Client: How does a nanobody grip a surface where greasy side chains sit among charged ones? My target is thioredoxin from Lacipirellula limnantheis.

Target sequence: MSPEVTAASFPNLVEGGEPLAIHFWAEWDRVDRDMDKNIQLIAPRLKGWVSFYAADVDRPENIDWCKSLNVVSIPCLIVFVNGLRTRHIIGLGDEKELTQKILHGLCSAPTMQRPWWKFW

Starting nanobody: QVQLVESGGGLVQAGGSLRLSCAASGSTSGIYRMGWYRQAPGKQRELVAVILTTGLIYYADSVEGRSTISSDNAKNTVYLQLSSLKPEDTAVYYCNAKKISPSDPAGYDEYWGQGTQVTVSS

Here is the predicted structure of the unmutated complex.
Amino acid sequence: MSPEVTAASFPNLVEGGEPLAIHFWAEWDRVDRDMDKNIQLIAPRLKGWVSFYAADVDRPENIDWCKSLNVVSIPCLIVFVNGLRTRHIIGLGDEKELTQKILHGLCSAPTMQRPWWKFW
Amino acid sequence: QVQLVESGGGLVQAGGSLRLSCAASGSTSGIYRMGWYRQAPGKQRELVAVILTTGLIYYADSVEGRSTISSDNAKNTVYLQLSSLKPEDTAVYYCNAKKISPSDPAGYDEYWGQGTQVTVSS
Repeated sequence: MSPEVTAASFPNLVEGGEPLAIHFWAEWDRVDRDMDKNIQLIAPRLKGWVSFYAADVDRPENIDWCKSLNVVSIPCLIVFVNGLRTRHIIGLGDEKELTQKILHGLCSAPTMQRPWWKFW
Repeated sequence: QVQLVESGGGLVQAGGSLRLSCAASGSTSGIYRMGWYRQAPGKQRELVAVILTTGLIYYADSVEGRSTISSDNAKNTVYLQLSSLKPEDTAVYYCNAKKISPSDPAGYDEYWGQGTQVTVSS
């Protein structure tokens, strides 16, 4: 699993300035294991462009935060650029689909207008 | 300080339906998750369904498509509707609740009901 983020630690990560991709998961959701496998394949290719984190939706301290983000279906991945949510990815897809959705989120932010082909 | 009382269990023929109810009483403020577990004779207790105050709902594979969890917040009650019942669904069904700990915002207190027997005859 990616490093943990919580409601309390999220603001500090945003202040770090790098785009974030946060995997919302729960231990009792088996499909989240397959999402994690996809993320582990993707993360090395996107090093320096986005940081991956995991948030446990079943932790009591994360309940209000997840509600504010409308996390009502898992697995999901939310892309943040400068604290702004640029993409909300719901459900499991293959590694290629997930990569394209993340790149779309990175390129959609006003401060991250880069050609997508420069990631390869 | 939270009591959970299950009802609605009983004997039903295969293909039938039951609705289980779990009424919560006592200090129910701060409950953020309620769910149902079941335990068949000689087997480990397994999660059946969960509902969180976020609106997130989960079903175990064994009951997905045949079950619905719902809540009535005015009555502090959670329901589990089971349909297309199979003999394999025979078990004691337990209600479970998690409540935010007053002394530790990252912690929780966990509560269990006494269980209600569901028996599905072939």

Consultant: It has to cover the nonpolar groups without stranding charges away from water or a partner. Numbering here is sequential along each chain, with no antibody scheme. The target presents Trp28, Val57, Pro60, Ile63, Val72 and Ile74 among acidic residues such as Asp29, Asp58, Glu61 and Asp64. All structures and outcomes are computed rather than measured, each effect coming from a comparison of predicted interfaces.

Client: The starting design is the current lead. What does Y108N, in CDR3, do in the first trial?

Consultant: It is predicted to bind far worse. The binder's Tyr108 only grazes the target's Pro60, yet with asparagine there is no reliable placement of the nanobody. So light a contact hardly explains the loss; perhaps the ring also supports the shape of CDR3.

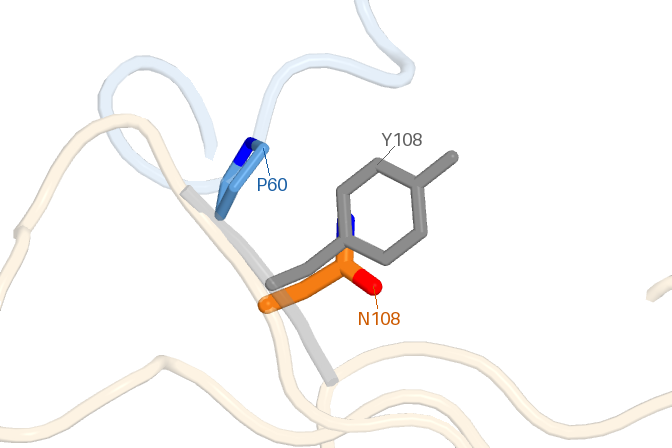
Y108N is shown beside target Pro60, with the old side chain gray, the new one orange and target residues blue. Throughout, dashed lines are the polar contacts of just the one model drawn; the text goes by what most predictions agree on, which may be fewer bonds.

Client: What about L52N, in CDR2?

Consultant: Predicted affinity falls steeply. The binder's Leu52 rests against the target's Trp28, whereas the variant has no dependable binding geometry. Asparagine is similar in size but polar, and its amide is probably costly to bury against an aromatic ring.

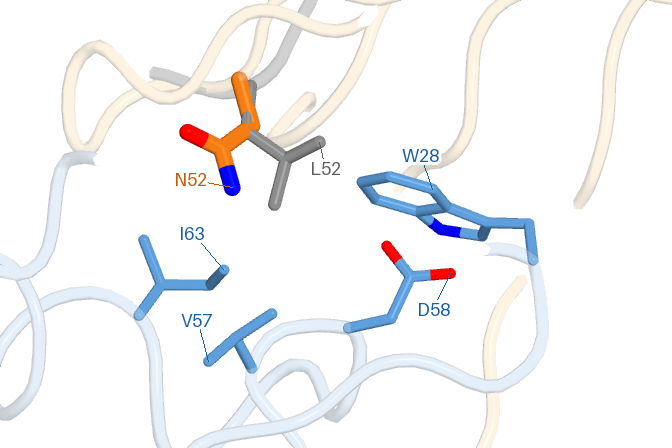
L52N is shown with target Trp28, Val57, Asp58 and Ile63.

Client: And Y32H, which exchanges one ring for another in CDR1?

Consultant: That variant is predicted to bind much worse. The binder's Tyr32 lies against the target's Pro60 and Ile63, and with histidine the docking becomes uncertain. A smaller, more polar ring likely covers those hydrocarbon side chains less well.

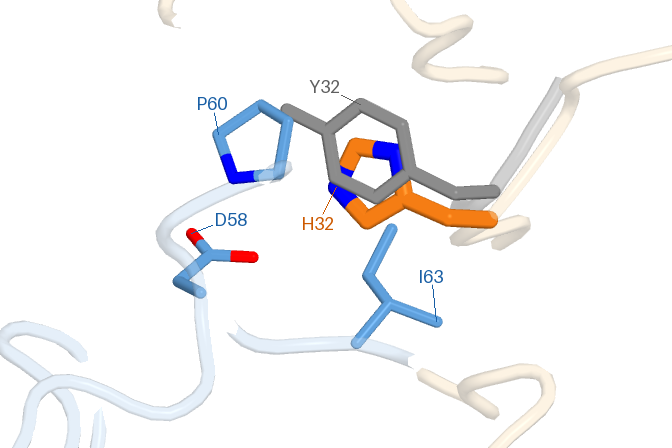
Y32H appears alongside target Asp58, Pro60 and Ile63.

Client: How does R33V, next door, fare?

Consultant: Predicted affinity drops sharply. The binder's Arg33 forms a salt bridge with the target's Asp58. Valine is short and uncharged, so it cannot keep that pairing, which may be why no convincing complex emerges.

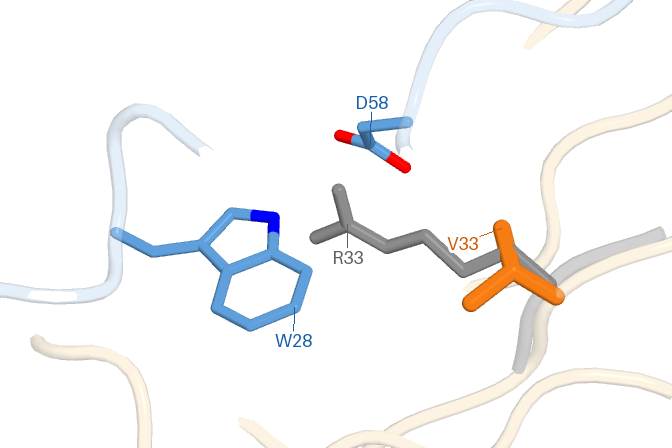
R33V is laid onto the earlier design's pose, with target Trp28 and Asp58.

Client: What if the mutation there is R33Y?

Consultant: It too is predicted to bind far worse, with no trustworthy arrangement on the target. Tyrosine offers bulk and a hydrogen bond donor, but no positive charge. Together, the two replacements suggest that the target's Asp58 needs a charged partner at this position.

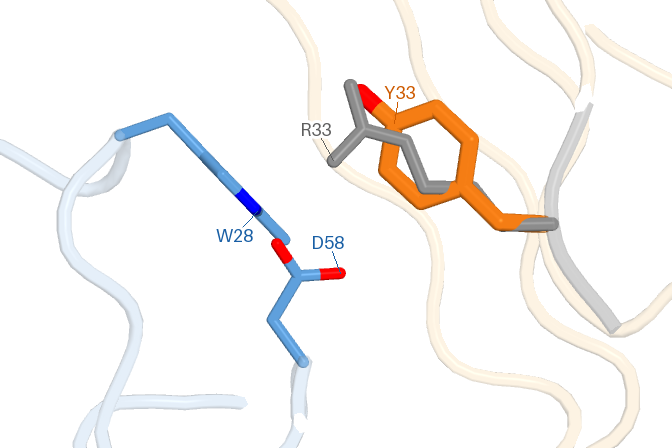
R33Y is drawn with target Trp28 and Asp58.

Client: What happens with L56A, in CDR2?

Consultant: There is a large fall in predicted affinity. The binder's Leu56 nestles among the target's Trp28, Val57, Val72 and Ile74, while the alanine variant finds no settled position. A lone methyl group presumably leaves much of this hydrophobic patch uncovered.

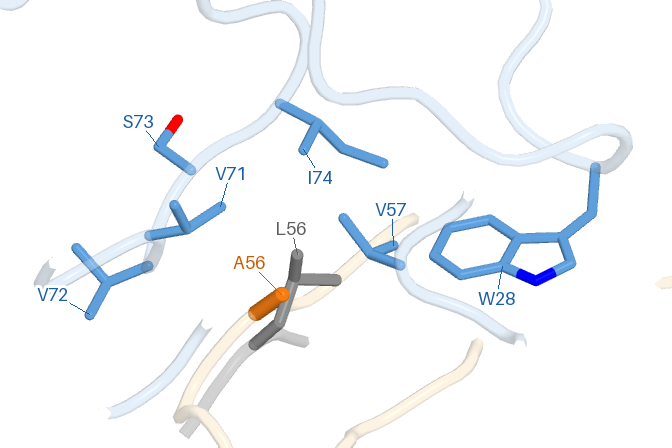
L56A is shown among target Trp28, Val57, Val72 and Ile74.

Client: And K99R, in CDR3?

Consultant: Predicted binding is essentially unchanged. Neither lysine nor arginine keeps a lasting contact with the target, and the charge is preserved, so the interface probably notices little. The starting design remains the current lead.

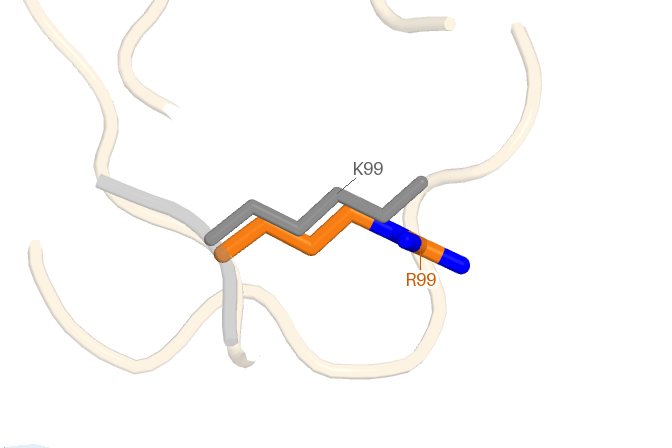
K99R is shown with no target residue near enough to draw.

Client: Back in CDR2, what does L56Y do?

Consultant: The design is predicted to bind much worse. Leucine's fit against the target's hydrophobic patch gives way to an uncertain placement. Since alanine also does poorly, I infer that this spot is selective about shape, with tyrosine too long or too polar at its tip.

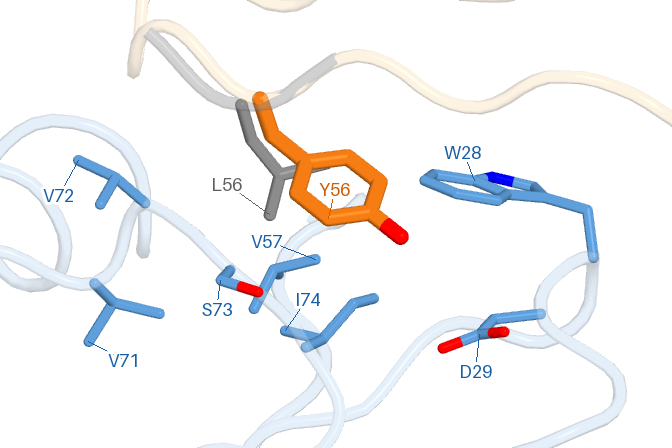
L56Y appears with target Trp28, Asp29, Val57, Val72 and Ile74.

Client: How about I100R, in CDR3?

Consultant: Predicted affinity rises. The binder's Ile100 merely brushes the target's Pro60, whereas Arg100 lies along Pro60 and Ile63 and forms a salt bridge with Asp64. Arginine seems suited to this mixed surface, its hydrocarbon stem covering nonpolar groups while its charged tip reaches the acid. This variant becomes the current lead.

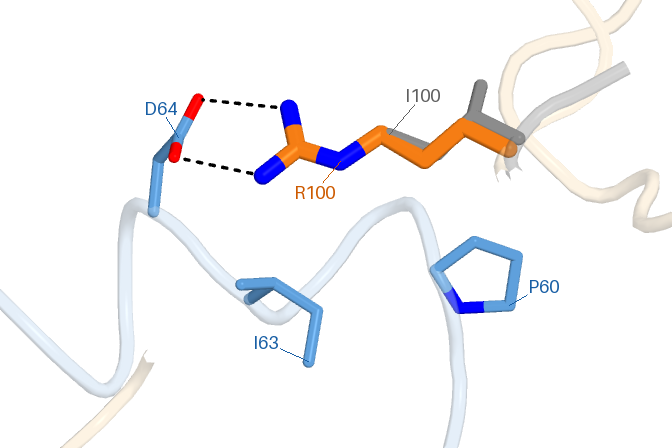
I100R is shown with target Pro60, Ile63 and Asp64.

Client: With Arg100 in place, what does P105K do in the same loop?

Consultant: It is predicted to bind worse, so proline stays. Both residues make a hydrogen bond from their backbone to the backbone of the target's Glu61, so the contacts do not explain the difference. Proline's rigidity may help hold the loop ready, and lysine gains no salt bridge despite the nearby acid.

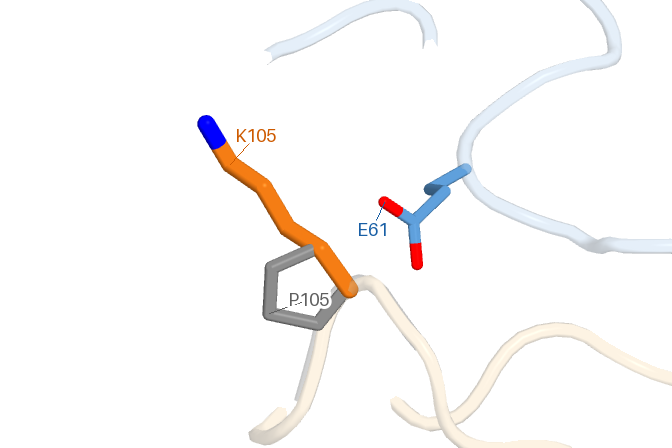
P105K is drawn beside target Glu61.

Client: What comes of T54S, which removes a methyl group in CDR2?

Consultant: Predicted affinity rises substantially. In the current lead, Thr54 touches the target's Ile63 and Lys67. Serine keeps those contacts and adds Cys66, while the binder's Leu56 regains the contact with target Val57 that it has in the starting design. Losing the methyl plausibly lets the loop settle closer. T54S joins I100R in the current lead.

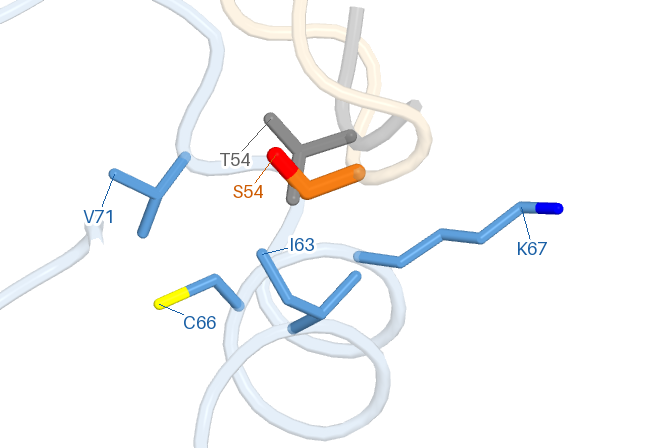
T54S appears with target Ile63, Cys66, Lys67 and Val71.

Client: On that background, how does L56F fare?

Consultant: It is predicted to bind far worse, and leucine is kept. Phe56 still meets the target's Trp28, Val72 and Ile74, but trades Val57 for Ser73. Elsewhere, the binder's Leu52 loses target Val57, and its Ser54 loses target Cys66. The ring may prop CDR2 away from the surface. Phenylalanine lacks tyrosine's hydroxyl, so shape looks a likelier shared problem than polarity.

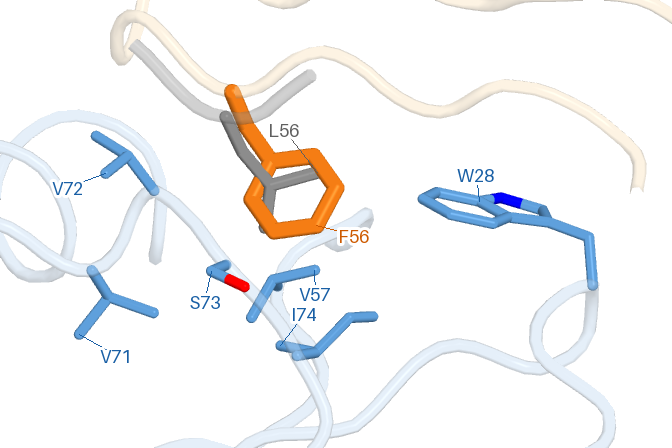
L56F is shown among target Trp28, Val57, Val72, Ser73 and Ile74.

Client: What about S54A?

Consultant: Predicted affinity falls a long way, so serine stays. The binder's Ser54 sits against the target's Ile63, Cys66 and Lys67, but the alanine variant cannot be placed with any assurance. Threonine and serine both carry a hydroxyl and both support a defined complex, which suggests that this group matters. No hydrogen bond from it to the target is evident, however, so its role is uncertain.

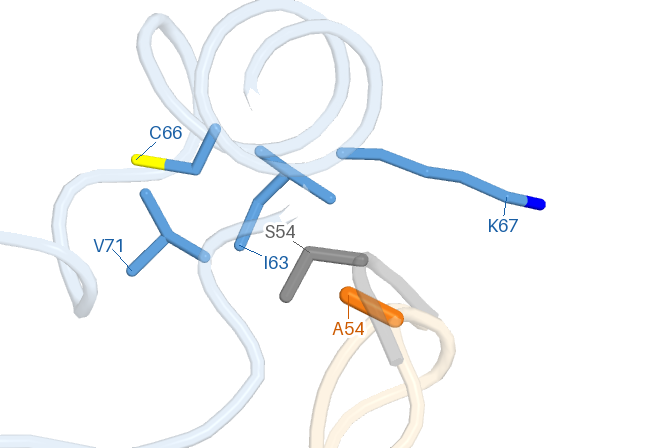
S54A is drawn with target Ile63, Cys66, Lys67 and Val71.

Client: And Y58W, further along CDR2?

Consultant: This design is predicted to bind far better. The binder's Tyr58 leans on the target's Trp28 and Asp29 and hydrogen bonds to the backbone of Trp28. Tryptophan keeps both neighbours but hydrogen bonds to Asp29 instead. Its broader ring probably covers more surface while offering a well placed NH, though the trial cannot separate these effects. Y58W is carried into the current lead.

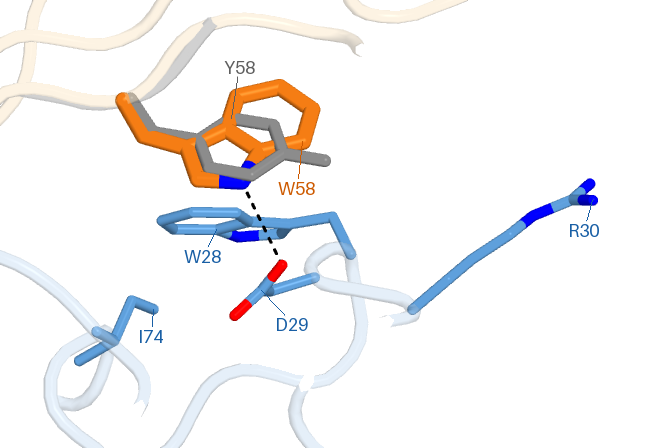
Y58W appears with target Trp28, Asp29, Arg30 and Ile74.

Client: What does G55N do in that loop?

Consultant: Predicted affinity holds about level. The binder's Gly55 skims the target's Val72, and asparagine adds only a glancing contact with Lys67. The position seems to lie at the rim, with room for a side chain but little for this one to grip. The current lead keeps glycine.

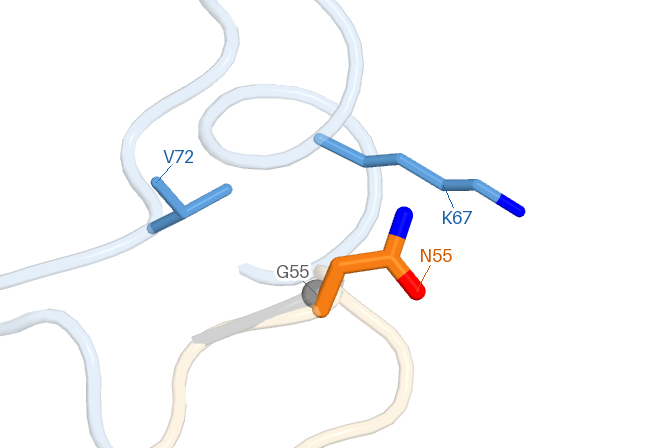
G55N is shown near target Lys67 and Val72.

Client: Which design comes out best overall?

Consultant: The one combining T54S, Y58W and I100R, which is predicted to bind far better than the start and has a confidently modelled interface.

Its sequence is: QVQLVESGGGLVQAGGSLRLSCAASGSTSGIYRMGWYRQAPGKQRELVAVILTSGLIWYADSVEGRSTISSDNAKNTVYLQLSSLKPEDTAVYYCNAKKRSPSDPAGYDEYWGQGTQVTVSS

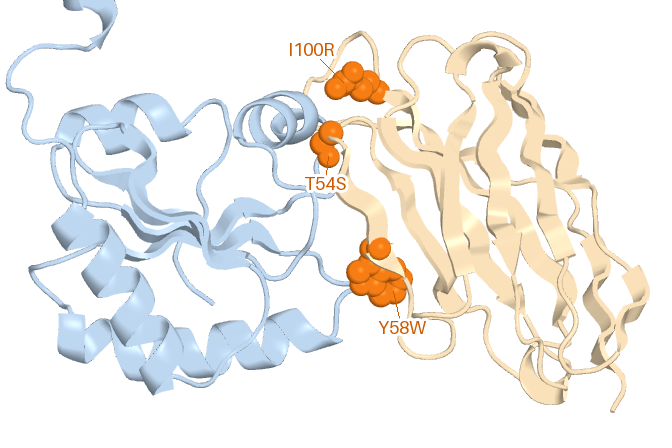
The whole final complex shows the target in pale blue and the binder in pale orange, with the side chains from T54S, Y58W and I100R as orange spheres.

Client: So what does this target want from a binder?

Consultant: The predictions favor closely fitted nonpolar side chains, with partners for the nearby acids. In the best design, the binder's Leu47, Val50 and Trp58 gather around target Trp28, with Trp58 also hydrogen bonding to Asp29. Its Leu52 covers target Val57 and Ile63, and its Leu56 fits Val57, Val72 and Ile74. The binder's Tyr32 and Tyr108 supply aromatic rings against target Pro60, while position 54 does best with small, hydroxyl-bearing serine.

They also favor positive charge where it can reach an acid: binder Arg33 and Lys98 at target Asp58, and binder Arg100 at target Asp64. Backbone hydrogen bonds join binder Ile57 to target Val72 and binder Pro105 to target Glu61.

On the binder, they argue against removing the charge at 33, putting smaller or more polar residues at 32 or 108, making 52 polar, dropping the hydroxyl at 54, or exchanging Pro105 for lysine. At 56, they favor leucine over both a smaller side chain and an aromatic ring.